Reshaping an antibody against a DUF7124 protein

The surface this antibody covers is built from helices, neighbouring strands and short loops, and it mixes hydrophobic side chains with charged ones, many of them acidic. It belongs to a DUF7124 domain-containing protein from Natronomonas. Every structure and every effect on binding described here comes from computation, with nothing measured.

Target sequence: MTDDAERITLAFELAALERLADPAGVIRDTMGWTSHLGIISDEPTHLVRKRARDYGFNPDFLPGPRSRHESLPKVKGQPEHDADRYILVAAHDDIEDAAERHGWEYRPVAEAAETAGWVLATETDDDEEHTGWP

Starting antibody Fv: VH: EVQLQQSGAELVKPGASVKLSCKASGYTFTKVGMHWVKQRPGRGLEWIGRINPNNGNTKYNEKFKSKATLTVDKPSSTAYMQLSSLTSEDSAVYYCARSKNPLLPDLDYWGQGTTLTVSS VL: QAVVTQESALTTSPGETVTLTCRSSTGAVTKSNYANWVQEKPDHLFTGLIGGTSRRTPGVPARFSGSLIGNKAALTITGAQTEDEAIYFCALLYSGVFVFGGGTKLTVL

Co-folded model of the target and the binder:
Amino acid sequence: MTDDAERITLAFELAALERLADPAGVIRDTMGWTSHLGIISDEPTHLVRKRARDYGFNPDFLPGPRSRHESLPKVKGQPEHDADRYILVAAHDDIEDAAERHGWEYRPVAEAAETAGWVLATETDDDEEHTGWP
Amino acid sequence: EVQLQQSGAELVKPGASVKLSCKASGYTFTKVGMHWVKQRPGRGLEWIGRINPNNGNTKYNEKFKSKATLTVDKPSSTAYMQLSSLTSEDSAVYYCARSKNPLLPDLDYWGQGTTLTVSS
Amino acid sequence: QAVVTQESALTTSPGETVTLTCRSSTGAVTKSNYANWVQEKPDHLFTGLIGGTSRRTPGVPARFSGSLIGNKAALTITGAQTEDEAIYFCALLYSGVFVFGGGTKLTVL
């Protein structure tokens, strides 16, 4: 570990992972530089766990019976997720104010992808006319 | 301690290519993003691009897409920038700077710079 | 496309508080622009001071602080010292691309 390493807890909205062309690859990348990595979602936990398995990933936290909004303070309050910074990569902007209120740095997945070098699932739509997806 | 040691000054002819290096020490190379910046006298700083050393992915300023190629060598903890088809406009000091992590770019440590002179 | 604008020069005195600003041509500076402040001292000595608008790099003196003020990013030096005489650059992030301002030459007399 470096002498100036930040410990990071990173949460993905499930919907944000679904916006990425290679969610498994993004998870492998983030596992290389985060301390704790998990998923928040309003979907039932068993569905979220199945999606995580499809990505080859055993999350450090899952939503349980909690909404996305409830998960933010709960995850941060648990000692096993202690970190210097708490980052939320999200597909929805309705959670931005709550994330900031609870000390999570909010990043829209499109902006996060541009910064970290992740490819969005819509990467082939580089003109205004294209509306189809395979 | 964190250090970014850049390669020495270069004097090259127009049309040539050059490969500049930035050797990192004092931290885990793959956990931190690497950025490249150009400084010309009286013209301030221009961001060239960055590379995520963990996955090799790059992002370039459109101005430099056909000029610069960023790579890393993980075993040696070294980042590289190749500049091609050099002209006098490429004469500058080039810096590497690390970001705190690939997602949140706090440019905290900078290399000492490499002076490139392209003589016509 | 985006232009980032800083004061070209500012003068202050030891012990005074001075604020440098960083304006975006595209609108108000927000947290999404991840403002960075970098200090250049003679012989191309660059030091990162602030990232992410307000996050001080470890080892940077507490007199340096970053914030958003009046739709701009701001670097405030509370109790300026003679060694703070330097050129200060801001950088703003736009869709994964940093754009630097022109730099502010701070003179401490």
């Amino acid at each position: 570990m470096t002498d100036d390493a930040e410990r990071i807890t990173l949460a993905f909205e499930l919907a944000a992972l679904e916006r990425l062309a290679d969610p498994a690859g993004v998870i492998r990348d983030t596992m290389g530089w985060t301390s704790h990595l998990g998923i928040i979602s309003d979907e039932p936990t068993h569905l979220v766990r199945k999606r995580a398995r499809d990505y080859g990933f055993n999350p450090d936290f899952l939503p349980g019976p909690r909404s996305r909004h409830e998960s933010l303070p709960k995850v941060k309050g648990q000692p096993e997720h202690d970190a210097d910074r708490y980052i939320l990569v999200a597909a929805h902007d309705d959670i931005e104010d709550a994330a900031e209120r609870h000390g999570w740095e909010y990043r829209p997945v499109a902006e996060a992808a541009e910064t970290a070098g992740w490819v969005l699932a819509t990467e082939t739509d580089d003109d205004e006319e294209h509306t189809g997806w395979p | 301690e964190v250090q970014l040691q850049q390669s020495g000054a270069e004097l090259v002819k127009p049309g040539a290519s050059v490969k500049l290096s930035c050797k990192a020490s004092g931290y885990t190379f793959t956990k931190v993003g690497m950025h490249w910046v150009k400084q010309r006298p009286g013209r301030g700083l221009e961001w060239i691009g960055r590379i995520n050393p963990n996955n090799g992915n790059t992002k370039y300023n459109e101005k430099f897409k056909s000029k610069a190629t960023l790579t890393v060598d993980k075993p040696s903890s070294t980042a590289y920038m190749q500049l091609s088809s050099l002209t006098s406009e490429d004469s500058a000091v080039y810096y590497c700077a690390r970001s705190k992590n690939p997602l949140l770019p706090d440019l905290d440590y900078w290399g000492q710079g490499t002076t490139l002179t392209v003589s016509s | 496309q985006a232009v980032v604008t800083q004061e070209s020069a500012l003068t202050t005195s030891p012990g005074e508080t001075v604020t440098l600003t960083c304006r975006s041509s595209t609108g108000a500076v927000t947290k999404s622009n991840y403002a960075n402040w970098v200090q250049e001292k003679p012989d191309h000595l660059f030091t990162g001071l602030i990232g992410g608008t307000s996050r001080r790099t470890p080892g940077v003196p507490a007199r340096f602080s970053g914030s958003l003020i009046g739709n701009k990013a701001a670097l405030t030096i509370t109790g300026a010292q003679t060694e703070d005489e330097a050129i200060y650059f801001c950088a703003l992030l736009y869709s994964g691309v940093f754009v630097f301002g022109g730099g502010t030459k701070l003179t401490v007399l």

Numbering runs sequentially along each chain. Antibody residues are marked heavy or light, and unmarked residues belong to the target. Each trial is compared with the template, the best design so far.

Q: What happens with heavy L103->D and light S32->N?

A: Predicted affinity is lower. In CDR-H3, heavy L103 rests against W33, I87 and A112, and its backbone hydrogen-bonds to R107. The aspartate keeps only W33 of these, touches A116 and brings its negative charge close to D29. Light N32 meets E111 more fully than the serine does. An acid in a hydrophobic spot is the likely problem, though the replacements are not tested separately.

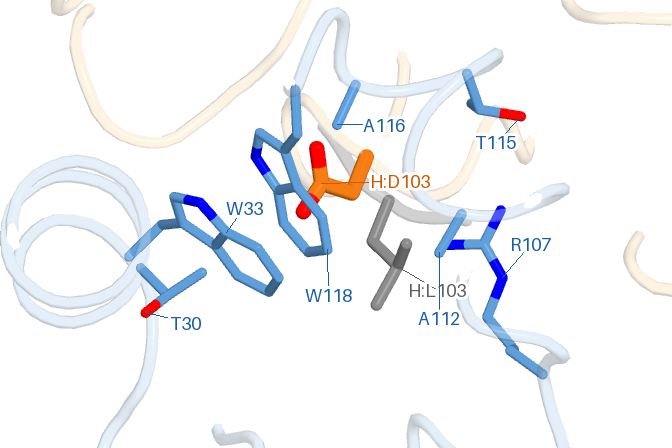
Heavy L103->D near W33, R107 and A112, with the old side chain in gray, the new one in orange and target residues in blue. Throughout, dashed lines are the polar contacts of just the one model drawn; the discussion ignores those that don't recur across predictions.

Q: How does heavy L103->M fare?

A: The modelled interface improves. Methionine keeps the leucine's contacts and also reaches V89, A116 and W118. Its longer, flexible side chain probably fills this hydrophobic pocket more completely. The template now carries heavy M103.

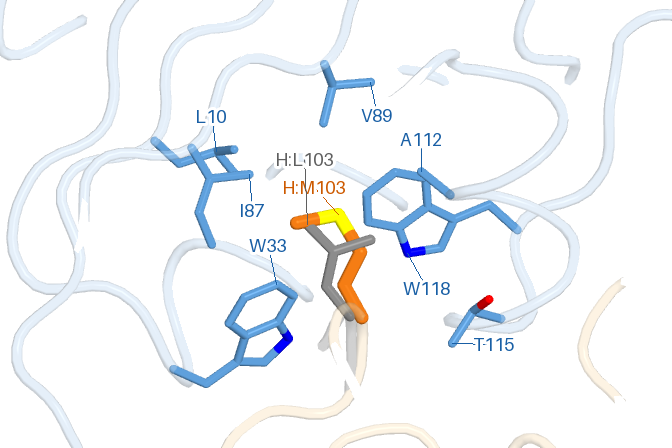
Heavy L103->M among W33, I87, V89, A112 and W118.

Q: What does heavy R50->L do in CDR-H2?

A: It gives lower predicted affinity. The arginine hydrogen-bonds to the backbone of T115, whereas leucine only grazes that residue. Other hydrogen bonds appear nearby, but they apparently cannot make up for a long side chain able to donate to a backbone carbonyl.

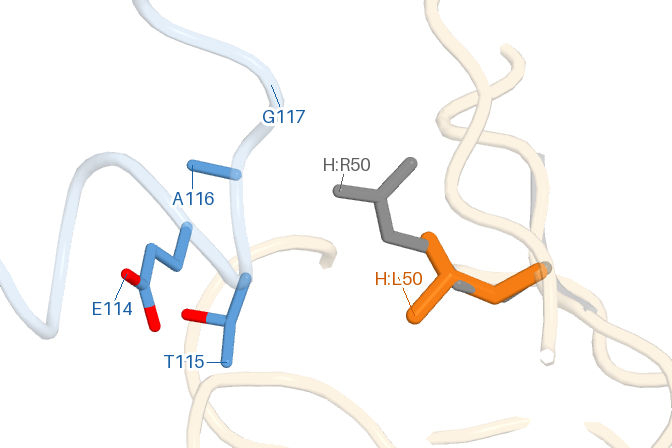
Heavy R50->L beside the stretch from E114 to G117.

Q: What about heavy P102->K in CDR-H3?

A: Predicted affinity is higher. The proline lies against W33, while the lysine lies along D29 and A116 and forms a salt bridge with D29. The antibody also repositions, with heavy N52 gaining hydrogen bonds to the backbone of A116 and G117 and heavy K31 leaving W33. Both the charge pairing and the new fit may contribute. Heavy K102 joins the template.

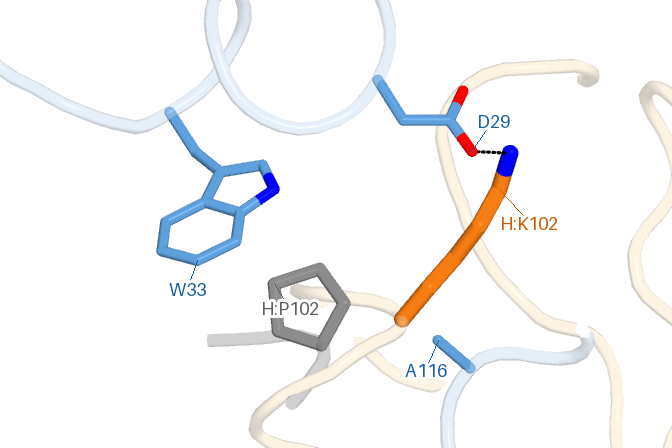
Heavy P102->K with D29, W33 and A116.

Q: Does heavy N101->Y make a difference?

A: The modelled interface is about as good as before. Tyrosine touches W33, as the asparagine does, and finds no new partner despite its size. Next door, heavy M103 loses touch with I87 and A112. The template keeps the asparagine.

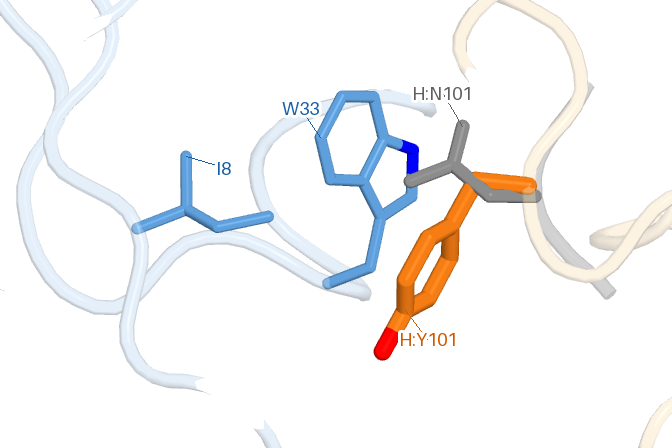
Heavy N101->Y next to I8 and W33.

Q: What follows from heavy N57->E together with light G96->R?

A: The modelled interface deteriorates sharply. Heavy N57 sits against G117 and V119, but the glutamate holds no lasting contact. In CDR-L3, light R96 presses against A116 and G117, where the glycine merely skims E114 and T115. The antibody moves, and heavy R50 and heavy N52 lose hydrogen bonds to the target backbone. The arginine's bulk may crowd this edge, or the glutamate may be repelled by the acidic target.

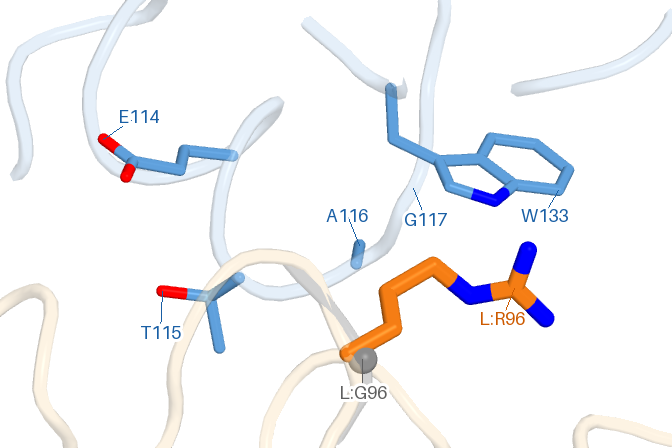
Light G96->R near E114 through G117, with the old antibody superimposed on the new pose.

Q: How do heavy N57->V and heavy K102->S work out?

A: Predicted affinity is much lower. Valine keeps only a faint hold on G117 and V119. The serine hydrogen-bonds to D29 and W33 and makes a backbone hydrogen bond with A116, but the salt bridge to D29 is gone and the antibody settles differently. Either replacement could be responsible, and the added hydrogen bonds do not rescue the pair.

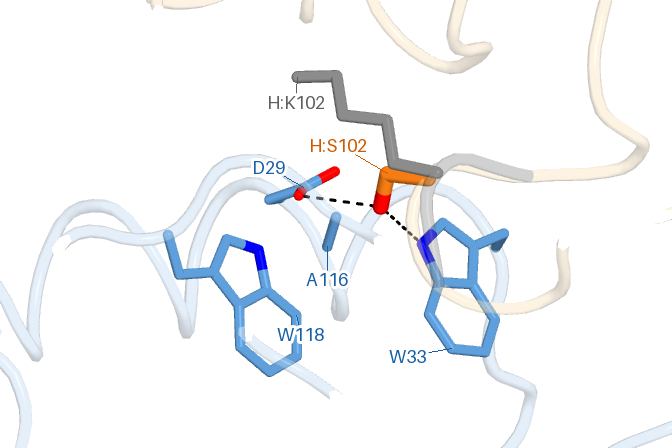
Heavy K102->S with D29, W33, A116 and W118.

Q: And heavy N57->R with light S95->R?

A: Here the modelled interface deteriorates. Heavy R57 touches G117 and V119 as the asparagine does, and light R95, like the serine, only brushes E114. Neither forms a salt bridge, and heavy N52 loses its close fit against G117. These small differences leave the result largely unexplained.

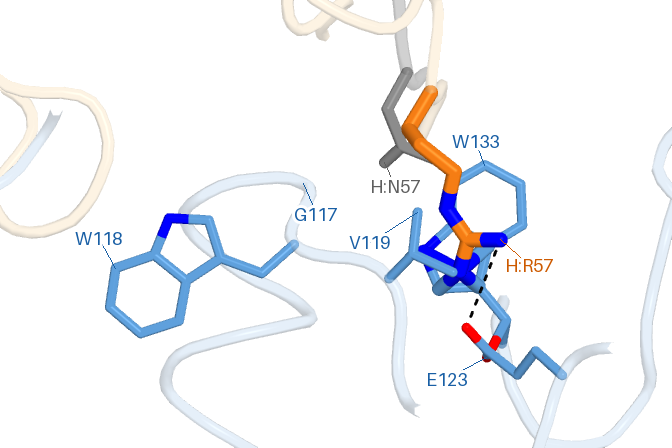
Heavy N57->R near G117, W118 and V119.

Q: What comes of heavy V32->P and light S95->Y?

A: Together they yield higher predicted affinity. The tyrosine spreads over A110, E111 and E114, a helix face that the serine hardly reaches. Heavy position 32, in CDR-H1, makes no consistent contact as either valine or proline, so any effect there is presumably indirect, perhaps through loop shape. This trial cannot divide the credit, and both enter the template.

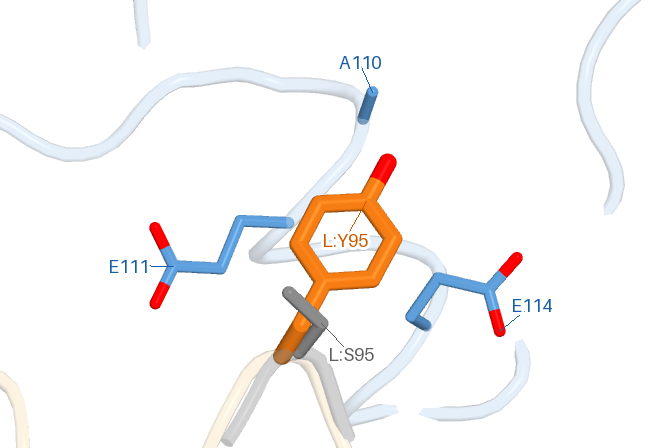
Light S95->Y with A110, E111 and E114.

Q: What is the effect of light L93->K in CDR-L3?

A: The modelled interface deteriorates badly. The leucine rests on T115, and the lysine keeps that contact while adding a hydrogen bond. However, the antibody changes position, heavy N52 lets go of G117 and heavy L104 leaves W33. A plausible reading is that a charge with no acidic partner fits poorly here and disturbs its surroundings.

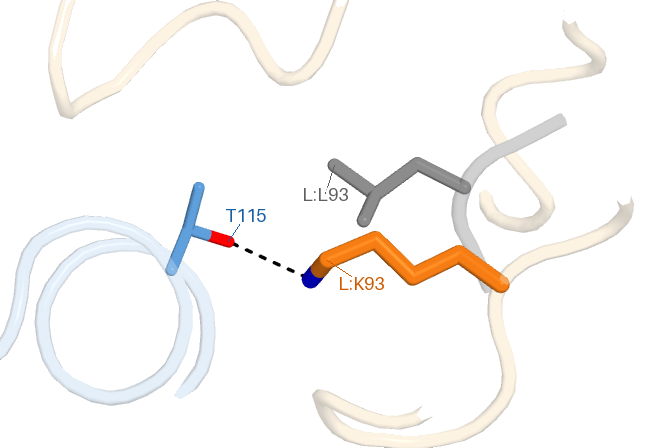
Light L93->K beside T115.

Q: How does the design respond to heavy L104->A?

A: Predicted affinity is essentially unchanged. The leucine contacts W33 and I87, while alanine only just reaches R85, E105 and T115. Elsewhere, heavy K31 gains a hydrogen bond to the backbone of G32, and heavy N52 trades G117 for D29. Either the leucine contributes little or these adjustments compensate. It stays in the template.

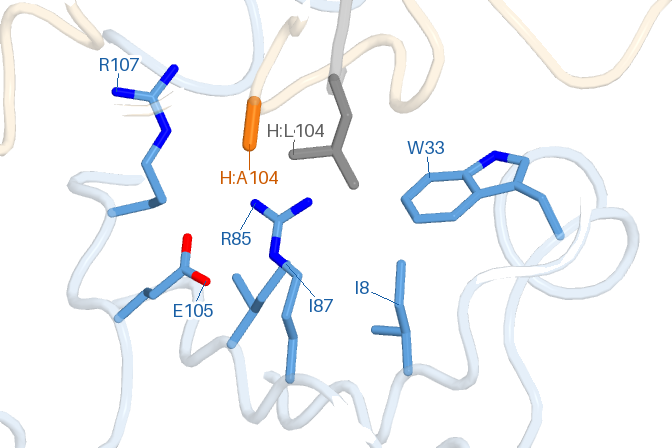
Heavy L104->A among W33, R85, I87 and E105.

Q: What happens when heavy K31->L accompanies heavy N101->Y?

A: The modelled interface improves. Heavy K31 only skims D29, whereas leucine lies against G32 and W33. The tyrosine now hydrogen-bonds to E6 and touches I8 as well as W33. Salt bridges also form from heavy K100 to E6 and from light R55 to E105. Since the tyrosine alone is neutral in an earlier template, the gain may come from the leucine, or from the tyrosine fitting better in its new setting. Both are carried forward.

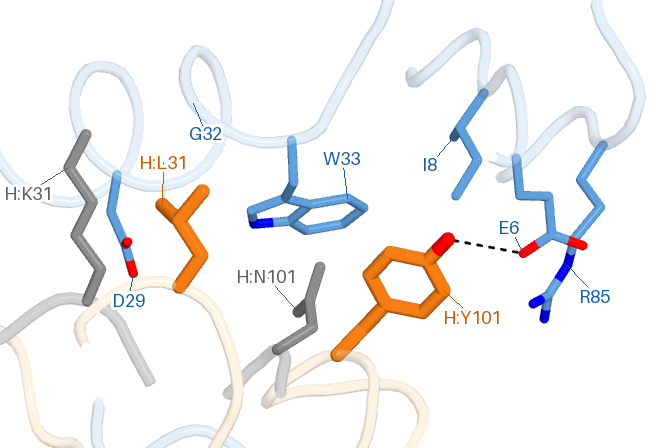
Heavy N101->Y and heavy K31->L with E6, I8, G32 and W33.

Q: What if heavy Y101->N and heavy K102->P restore those starting residues?

A: Predicted affinity ends up far lower. Asparagine keeps W33 but gives up E6 and I8. Proline touches W33 and A116 but cannot form the salt bridge with D29. Heavy L31 also loses W33, and light R55 its pairing with E105. The result agrees with the earlier gain from lysine alone, though it does not separate the two replacements.

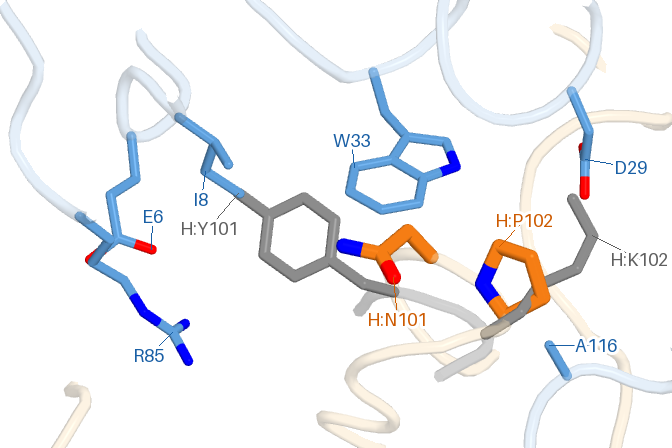
Heavy Y101->N and heavy K102->P with E6, I8, D29, W33 and A116.

Q: What does light Y95->S do?

A: It leaves predicted affinity about level. Serine gives up the tyrosine's contacts with A110 and E111 and only grazes E114, while heavy L31 loses touch with W33. The ring thus seems dispensable in this template, which hints that heavy P32 contributes to their earlier joint gain. The template keeps the tyrosine.

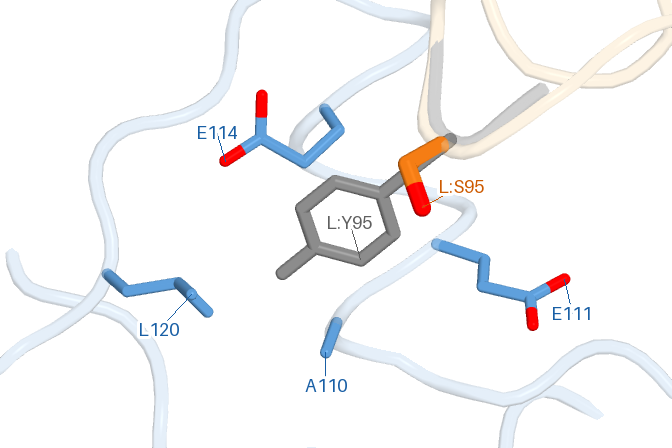
Light Y95->S with A110, E111 and E114.

The best design overall carries heavy K31->L, V32->P, N101->Y, P102->K and L103->M, plus light S95->Y. Its predicted affinity is far higher than that of the starting antibody, and its interface is modelled with confidence.

Final antibody Fv: VH: EVQLQQSGAELVKPGASVKLSCKASGYTFTLPGMHWVKQRPGRGLEWIGRINPNNGNTKYNEKFKSKATLTVDKPSSTAYMQLSSLTSEDSAVYYCARSKYKMLPDLDYWGQGTTLTVSS VL: QAVVTQESALTTSPGETVTLTCRSSTGAVTKSNYANWVQEKPDHLFTGLIGGTSRRTPGVPARFSGSLIGNKAALTITGAQTEDEAIYFCALLYYGVFVFGGGTKLTVL

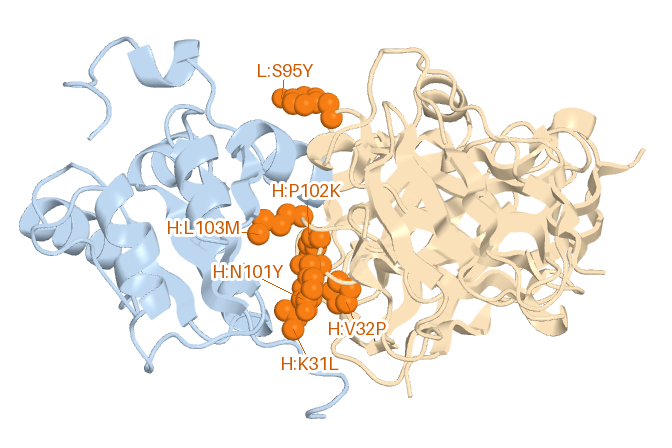
The final complex, with the target in pale blue, the antibody in pale orange and side chains that differ from the start as orange spheres.

For this target, the predictions favor an interface centred on CDR-H3. Heavy 103 suits a long, flexible hydrophobic side chain that reaches W33, V89, A112 and W118, and heavy 102 suits a lysine paired with D29. Leucine at heavy 31 and tyrosine at heavy 101 are favored as a combination, flanking W33 and linking to E6.

Along the stretch from E114 to G117, the predictions favor hydrogen bonds to the target backbone, particularly from arginine at heavy 50. Asparagine at heavy 57 is the cautious choice, since every alternative fares worse, albeit always alongside another replacement. Heavy 104 and light 95 each tolerate a small side chain.

The changes to avoid are leucine at heavy 50, lysine at light 93 and, less certainly, an acid at heavy 103 or a bulky residue at light 96. Although the target is acidic, added positive charge is favored in these trials only where it finds a specific acidic partner.